# Fitting a nanobody to a helical site on a bacterial repressor

How does a binder cover a surface where oily and charged side chains lie side by side? Burying leucines and tyrosine rings usually pays, but taking water away from a carboxylate has a cost. A mostly helical site on the poly-beta-hydroxybutyrate-responsive repressor from Bacillales poses this problem. Every structure and binding effect described here is computed, not measured.

The target sequence: MERGLLGKAPKNFLLPYILLILREVPVHGYELVQKLAVFGFQDVDRGNVYRILRQLEKDHYVQSEWNTETAGPAKRLYSLTDAGEAYLRLYAAELERYQSMLDQFFRTYSSILNLYNPFLGVSGGPLTDPANSTKTGRSHHDPGHPESKET

The starting nanobody (VHH): QVQLQESGGGLVQAGGSLRLSCTTSGRTSSIFGLSWFRQAPGEEREFVGAIATSSGSTDYADSVKGRFTISRDNAKNTFYLQMNSLKTEDTAVYYCAAIVIVGSGGDEGFQYWGQGTQVTVSS

Here is the predicted structure of the unmutated complex.
């Protein structure tokens, strides 16, 4: 149930997730806080989320209207403006670029490590190492040879 | 603190071109993107377009797509709005706004605004 470190999102992603949630459906501020928790912002300061919403509205990225359908005090319903949708698209493009940079990093890292052959010993089944798979194993892996007894 | 100064506004005939500049100073490394807005008298401020600072990706309002282009000169900390095929309905005060990374607890806004530059398109 608790996701500890693995479920905790970096702070610099708070704004794009706010925009993303508002693009999907108009929400009240308290609903936004609940939805942010699903994306790993369970420790977010509620006051900070409301401050962000007010600033986005001041800057013309978010709009709000009073919800008159509920009993009790009226509550604000927030949604994106056209500028907010453009902002979200730019943010998403930047996040895709970041994802590509990470992919390149890990491809390079994996290439370096593919020269390793980590053996665990002989007690288990055989180990398959990517470096071993690129070795000229054609003479070691004779596919036309009937299955012989393994040792 | 980011400061923005627009320049390059003026009077231009319909069908003409104009290039606006937005020079940034201060904590410019915190700028994530730059937006252009415009406001005609009696109207609400309208989104024109934006550019992301790291990738150079752009987005434009439908009313200006194909006519306006946003670009950046990193060496001069300056962003440009190239406006081609201008129409009388493009007459407005044009503002640049720097989109910044939100700080924790932040008193800083998500945007810093310039003072605006007037563009007038005559028929």
């Amino acid at each position: 149930m608790e996701r500890g470190l693995l479920g905790k999102a970096p702070k610099n992603f708070l704004l794009p997730y706010i925009l993303l949630i508002l693009r999907e459906v108009p929400v009240h501020g308290y609903e936004l806080v609940q939805k942010l928790a699903v994306f790993g912002f369970q420790d977010v300061d509620r006051g900070n989320v409301y401050r962000i919403l007010r600033q986005l509205e001041k800057d013309h990225y978010v709009q709000s209207e009073w919800n008159t359908e509920t009993a009790g005090p009226a509550k604000r319903l927030y949604s994106l403006t056209d500028a907010g949708e453009a902002y979200l698209r730019l943010y998403a493009a930047e996040l895709e670029r970041y994802q590509s940079m990470l992919d390149q990093f890990f491809r390079t890292y994996s290439s370096i490590l593919n020269l390793y052959n980590p053996f665990l010993g002989v007690s288990g089944g055989p180990l398959t190492d990517p470096a071993n798979s690129t070795k000229t194993g054609r003479s070691h892996h004779d596919p036309g040879h009937p299955e012989s007894k393994e040792t | 603190q980011v400061q923005l100064q627009e320049s390059g506004g003026g009077l231009v005939q319909a069908g003409g071109s104009l290039r606006l500049s937005c020079t940034t100073s201060g904590r410019t490394s915190s700028i994530f993107g730059l937006s252009w807005f415009r406001q005609a008298p009696g109207e609400e401020r309208e989104f024109v377009g934006a550019i992301a600072t790291s990738s150079g990706s752009t987005d434009y309002a439908d009313s200006v797509k194909g006519r306006f282009t946003i670009s950046r000169d990193n060496a001069k900390n300056t962003f440009y709005l190239q406006m081609n095929s201008l129409k009388t309905e493009d007459t407005a005060v044009y503002y640049c706004a720097a989109i910044v990374i939100v700080g924790s607890g932040g008193d800083e806004g998500f945007q810093y605004w310039g003072q605006g530059t007037q563009v007038t398109v005559s028929s």

Numbering runs sequentially along each chain, without an antibody scheme. At the start, the binder's CDR1 and CDR2 loops meet the target helix bearing Tyr87 and Glu94, CDR3 reaches the helix bearing Gln55, and framework residues cover the target's His60 and Tyr61. Each variant is compared with the parent sequence, the best design up to that point.

## Gly105Ala

What does a methyl group do at position 105 of CDR3? Gly105Ala is predicted to be tolerated, without benefit. Neither glycine nor alanine keeps a steady contact with the target, so the methyl apparently has nothing to engage. The parent sequence stays.

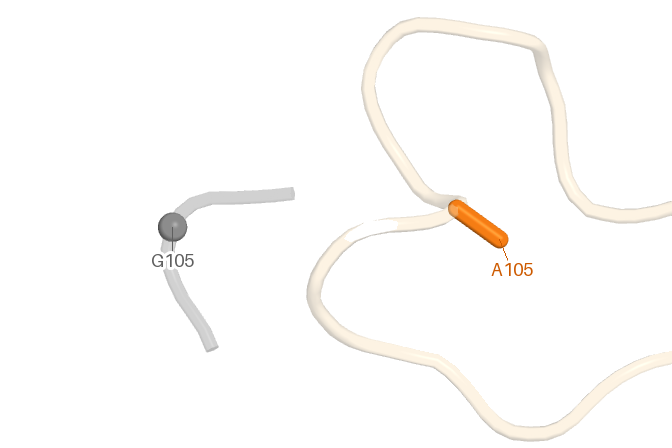
Gly105Ala, with the old binder overlaid on the new pose; close-ups show old side chains in gray, new ones in orange and target residues in blue, though none is near enough here. In every panel, a dashed line is a polar contact in that particular model; the text counts only contacts that most of the models share.

## Ser55Asn

What if a CDR2 hydroxyl becomes an amide? Ser55Asn is predicted to stabilize the complex greatly, and it enters the parent sequence.

Serine hydrogen-bonds to the target's Glu94 through both backbone and side chain, whereas asparagine only grazes the target's Ala93. The binder's Ser54 also gives up its bond to Glu94 and settles against the target's Arg97. The loop may sit more comfortably this way, but the contacts do not explain so large a gain.

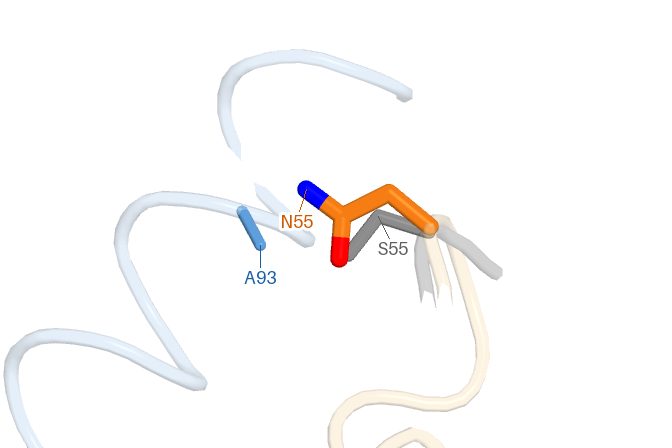
Ser55Asn beside target Ala93, with the old binder overlaid on the new pose.

## Gly109Lys

How does CDR3 take a long, positively charged side chain? Gly109Lys brings a predicted gain and is carried forward.

Both residues merely brush the target's Gln55. Elsewhere, binder Gln111 gains a hydrogen bond to target Asp59, while binder Phe110 loses touch with target Ile52. With no new direct contact to credit, altered loop flexibility or charge is a possible cause.

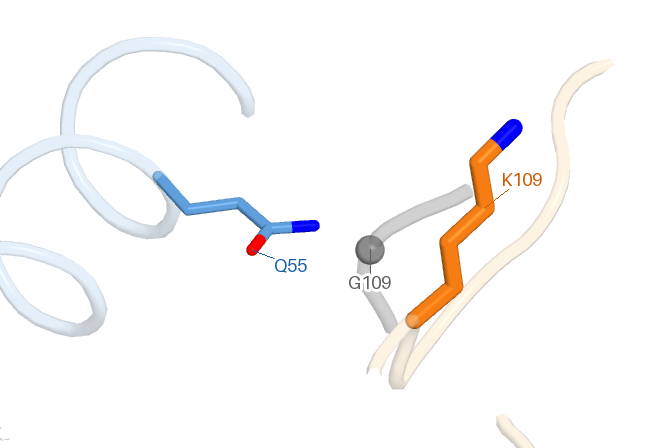
Gly109Lys with target Gln55.

## Asn55Thr and Gln111Thr

What happens when threonine replaces an amide in both CDR2 and CDR3? Asn55Thr with Gln111Thr is computed to be neutral, and neither mutation is kept.

Thr55 has no lasting partner. Thr111 retains the hydrogen bond to target Tyr61 but lacks glutamine's bond to target Asp59 and its packing against both. Neither amide seems indispensable, although opposing effects could cancel.

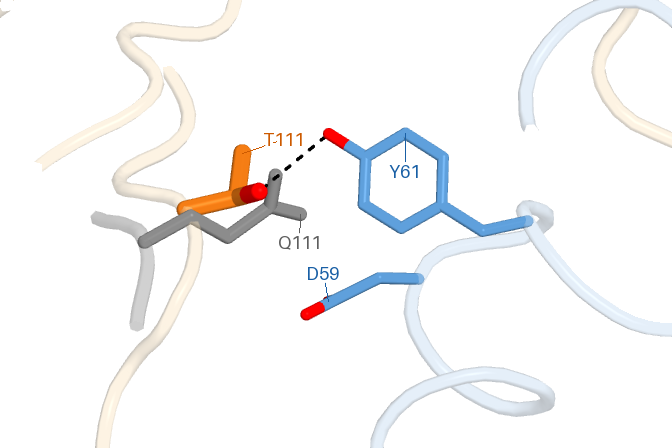
Gln111Thr with target Asp59 and Tyr61.

## Ile101Asn

Does it matter whether CDR3 position 101 is oily or polar? Ile101Asn leaves predicted stability about the same, so isoleucine stays. It only skims the target's Asn12 and Glu94, and asparagine is just as loosely placed near Tyr91, Glu94 and Tyr98. Probably little is buried in either case.

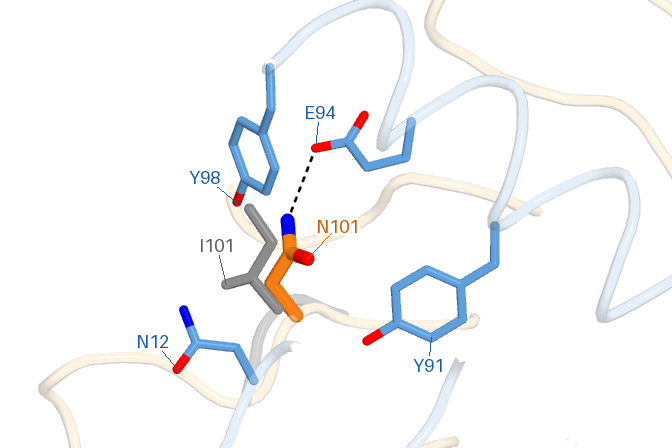
Ile101Asn with target Asn12, Tyr91, Glu94 and Tyr98.

## Phe110Leu

What follows when a CDR3 ring gives way to a branched hydrocarbon? Phe110Leu is predicted to be tolerated but no better, and is not adopted.

Phenylalanine lies against the target's Leu15, Gln55, Leu56 and Tyr87. Leucine keeps Gln55 and Leu56, which suggests that covering this part of the patch is enough.

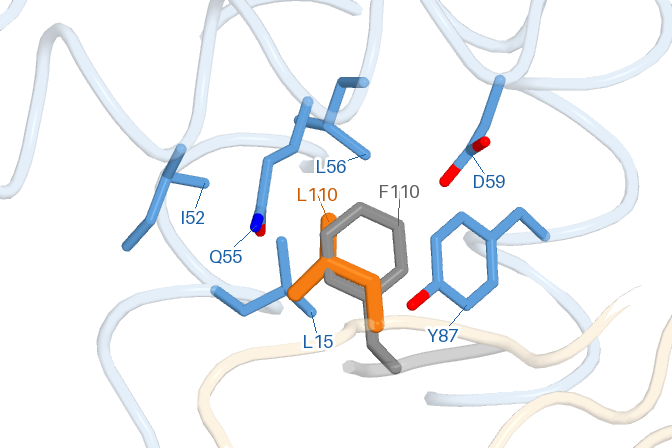
Phe110Leu with target Leu15, Ile52, Gln55, Leu56, Asp59 and Tyr87.

## Gln111Trp

How does an indole fare at the next CDR3 position? Gln111Trp is predicted to destabilize the complex severely, and the parent sequence stands.

Glutamine hydrogen-bonds to the target's Asp59 and Tyr61. Tryptophan touches both and spreads onto Gln55, Leu56 and Tyr87, but it loses the bond to Tyr61. Meanwhile binder Phe110 leaves target Gln55, and binder Phe37 leaves target His60. The bulky ring probably makes its contacts by disturbing the fit around it.

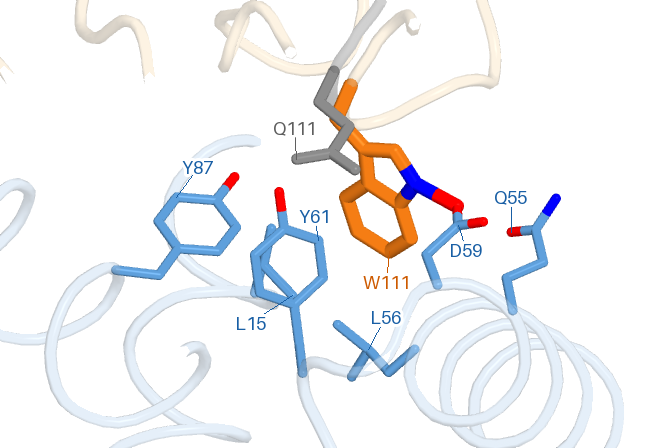
Gln111Trp with target Leu15, Gln55, Leu56, Asp59, Tyr61 and Tyr87.

## Phe110Lys

What does a charge do at position 110? Phe110Lys is computed to be unfavorable and is dropped. The ring's contacts with target Leu15, Gln55, Leu56 and Tyr87 vanish, and lysine forms no stable replacements. Since leucine is tolerated, the likely problem is an ammonium group that prefers water to this largely nonpolar patch.

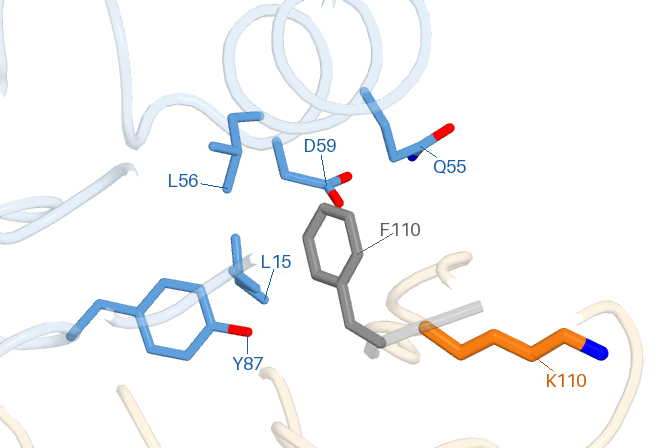
Phe110Lys with target Leu15, Gln55, Leu56, Asp59 and Tyr87.

## Ser35Tyr and Phe110Tyr

Suppose tyrosine goes into both CDR1 and CDR3: what then? Ser35Tyr with Phe110Tyr yields no appreciable predicted change, and the pair is left behind.

Ser35 hardly reaches the target's Tyr61 and Leu90. Tyr35 nestles among these and Ala83, Ala86 and Tyr87, hydrogen-bonding to the backbone of Ala83 and Tyr87. Tyr110 leaves target Leu15 and bonds to target Asp59, while binder Trp113 loses its own bond to that residue. The cost of burying hydroxyls may offset the new contacts, or one mutation may cancel the other.

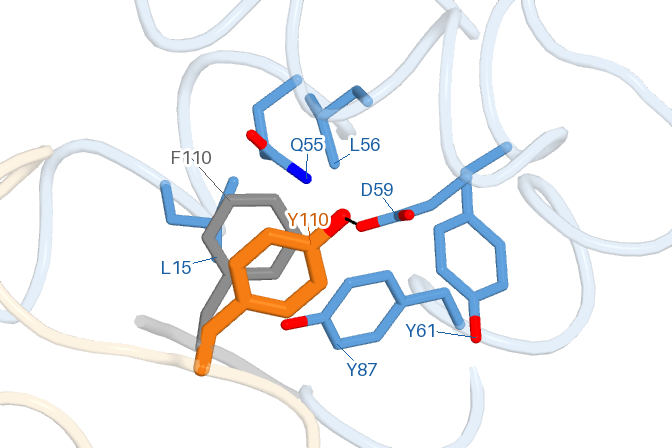
Phe110Tyr with target Leu15, Gln55, Leu56, Asp59, Tyr61 and Tyr87.

## Ser35Phe and Gln111Gly

What if CDR1 gains a ring while CDR3 sheds a side chain? Ser35Phe with Gln111Gly is predicted to be advantageous, and both join the parent sequence.

Phe35 fills the space that serine leaves among the target's Tyr61, Ala83, Ala86, Tyr87 and Leu90, and binder Ile99 now meets Tyr61 and Leu90 too. Gly111 gives up glutamine's hydrogen bonds and packing. Nonpolar burial plausibly outweighs that loss, but this variant alone cannot apportion the credit.

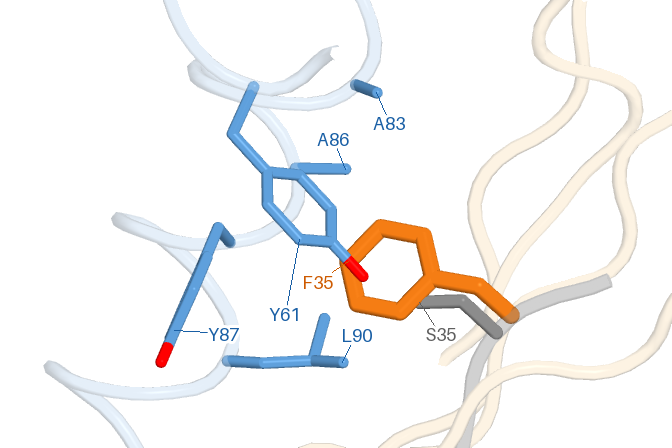
Ser35Phe with target Tyr61, Ala83, Ala86, Tyr87 and Leu90.

## Gly103Leu

What does a hydrophobic side chain do at CDR3 position 103? Gly103Leu is computed to be neutral and is not retained. Glycine has no regular contact, and leucine only just reaches the target's polar Asn12, which presumably offers little to bury.

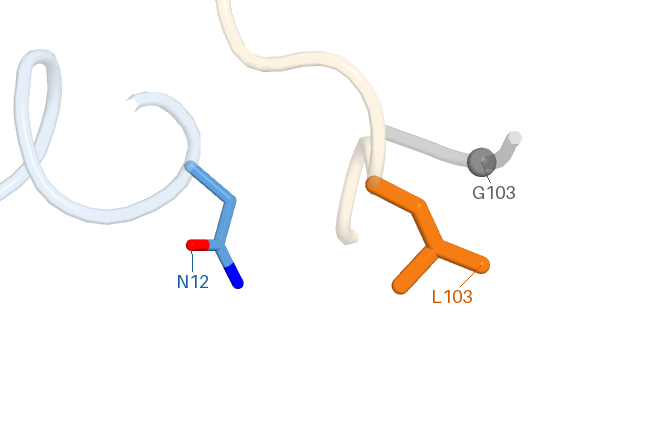
Gly103Leu with target Asn12.

## Phe35Ser and Val102Phe

What comes of moving a phenyl ring from CDR1 to CDR3? Phe35Ser with Val102Phe produces a large predicted loss, so the parent sequence is unchanged.

Phe102 rests against target Asn12 more fully than valine does. Ser35, however, keeps only a faint contact with target Tyr61, and binder Ile99 loses target Leu90. The emptied pocket is the likelier cause, though the mutations are not separated here.

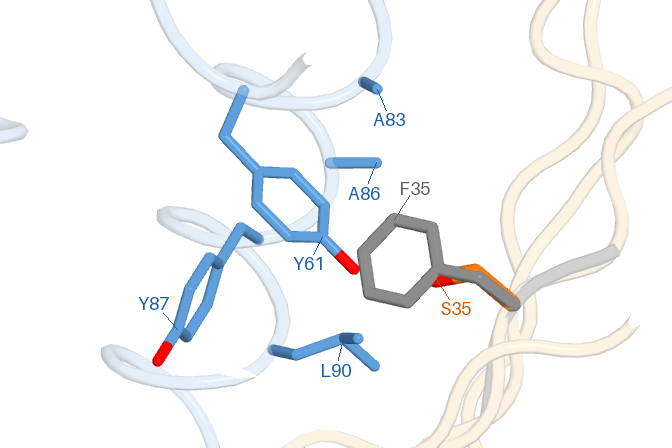
Phe35Ser, from the paired variant, with target Tyr61, Ala83, Ala86, Tyr87 and Leu90.

## Ser104Asp

How does a negative charge sit in the middle of CDR3? Ser104Asp is predicted to be tolerated, with no gain, and serine stays. Neither residue holds a contact with the target, so the carboxylate probably remains in water.

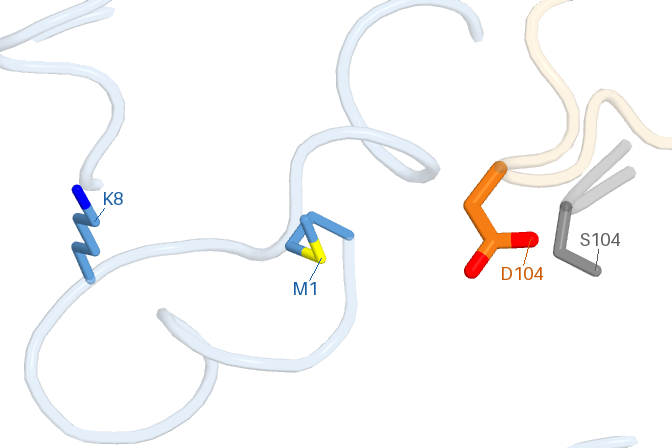
Ser104Asp with target Met1 and Lys8.

## Phe35Arg

What if position 35 stays large but becomes charged? Phe35Arg is predicted to be highly damaging and is discarded. No reliable pose emerges for this variant, so its contacts cannot be read. A reasonable inference is that guanidinium is poorly suited to the nonpolar pocket that phenylalanine occupies.

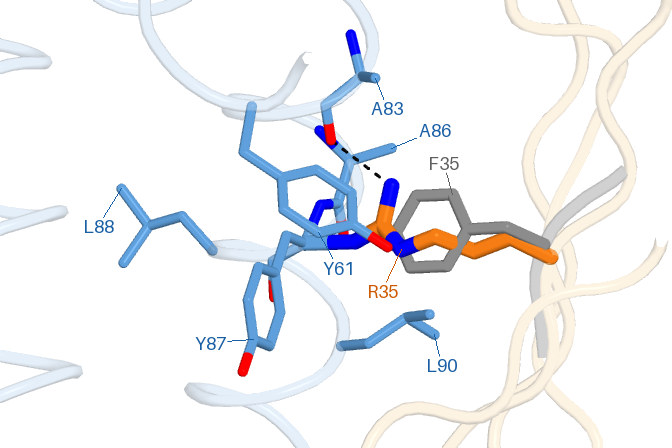
Phe35Arg with target Tyr61, Ala83, Ala86, Tyr87, Leu88 and Leu90.

## Phe35Ser

And what does serine do at position 35 with nothing else changed? Phe35Ser is computed to be strongly unfavorable, so phenylalanine remains.

Serine hydrogen-bonds to target Tyr61, but the ring's packing throughout the pocket disappears, as does binder Ile99's contact with Tyr61. This variant isolates the position: with Gly111 present, Phe35 matters greatly to predicted binding, and the hydrogen bond appears to be a poor substitute.

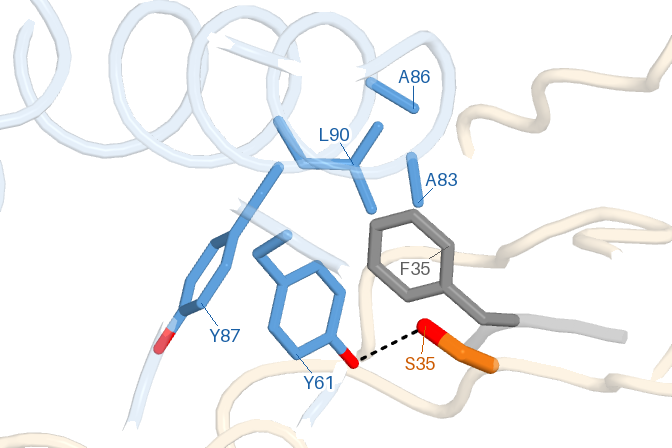
Phe35Ser alone, with target Tyr61, Ala83, Ala86, Tyr87 and Leu90.

## Gly106Tyr

How does CDR3 respond to a ring at position 106? Gly106Tyr is predicted to destabilize the complex and is not kept.

Glycine has no persistent contact in the parent sequence, while tyrosine reaches the target's Lys11 and Asn12. Binder Glu108 and Gly111 also gain contacts, but Ile99 loses target Leu90 and Phe110 loses target Ile52. The loop may be shifting at the expense of more valuable hydrophobic packing.

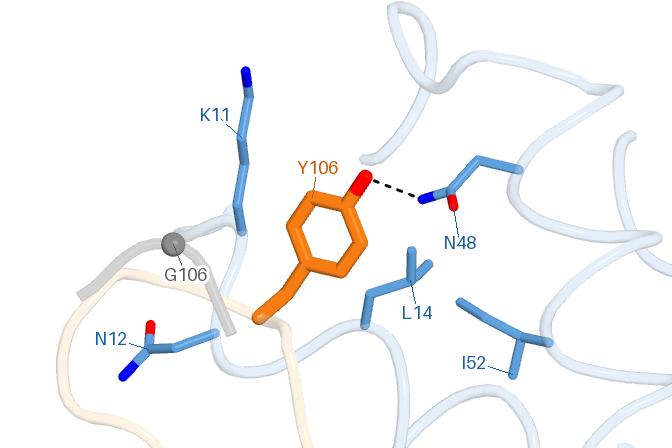
Gly106Tyr with target Lys11, Asn12, Leu14, Asn48 and Ile52, with the old binder overlaid on the new pose.

## What does this target want from a binder?

The best design carries Ser35Phe, Ser55Asn, Gly109Lys and Gln111Gly. It shows a large predicted gain over the start, and its interface is modelled with confidence.

Its sequence: QVQLQESGGGLVQAGGSLRLSCTTSGRTSSIFGLFWFRQAPGEEREFVGAIATSNGSTDYADSVKGRFTISRDNAKNTFYLQMNSLKTEDTAVYYCAAIVIVGSGGDEKFGYWGQGTQVTVSS

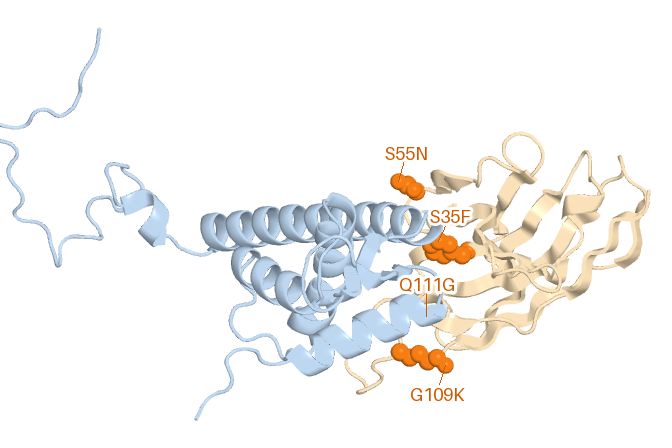
The final complex, with the target pale blue, the binder pale orange and side chains that differ from the start as orange spheres.

The predictions favor a nonpolar ring at binder position 35, seated among the target's Tyr61, Ala83, Ala86, Tyr87 and Leu90. The binder's Phe32, Phe37, Phe47, Ala50 and Ile99 extend this hydrophobic face. Position 110 is best kept hydrophobic, with phenylalanine or leucine against target Gln55 and Leu56. Polar links complete the interface, though they are not tested directly: binder Trp113 hydrogen-bonds to target Asp59, and the binder's own Asp59 forms a salt bridge with target Arg89.

The predictions also prefer asparagine to serine at binder position 55 and lysine to glycine at 109, for reasons the contacts leave open. They are indifferent to the mutations tried at 101, 103, 104 and 105. They disfavor serine or arginine at 35 and lysine at 110, as well as tryptophan at 111 and tyrosine at 106, where added bulk makes new contacts while existing packing is lost.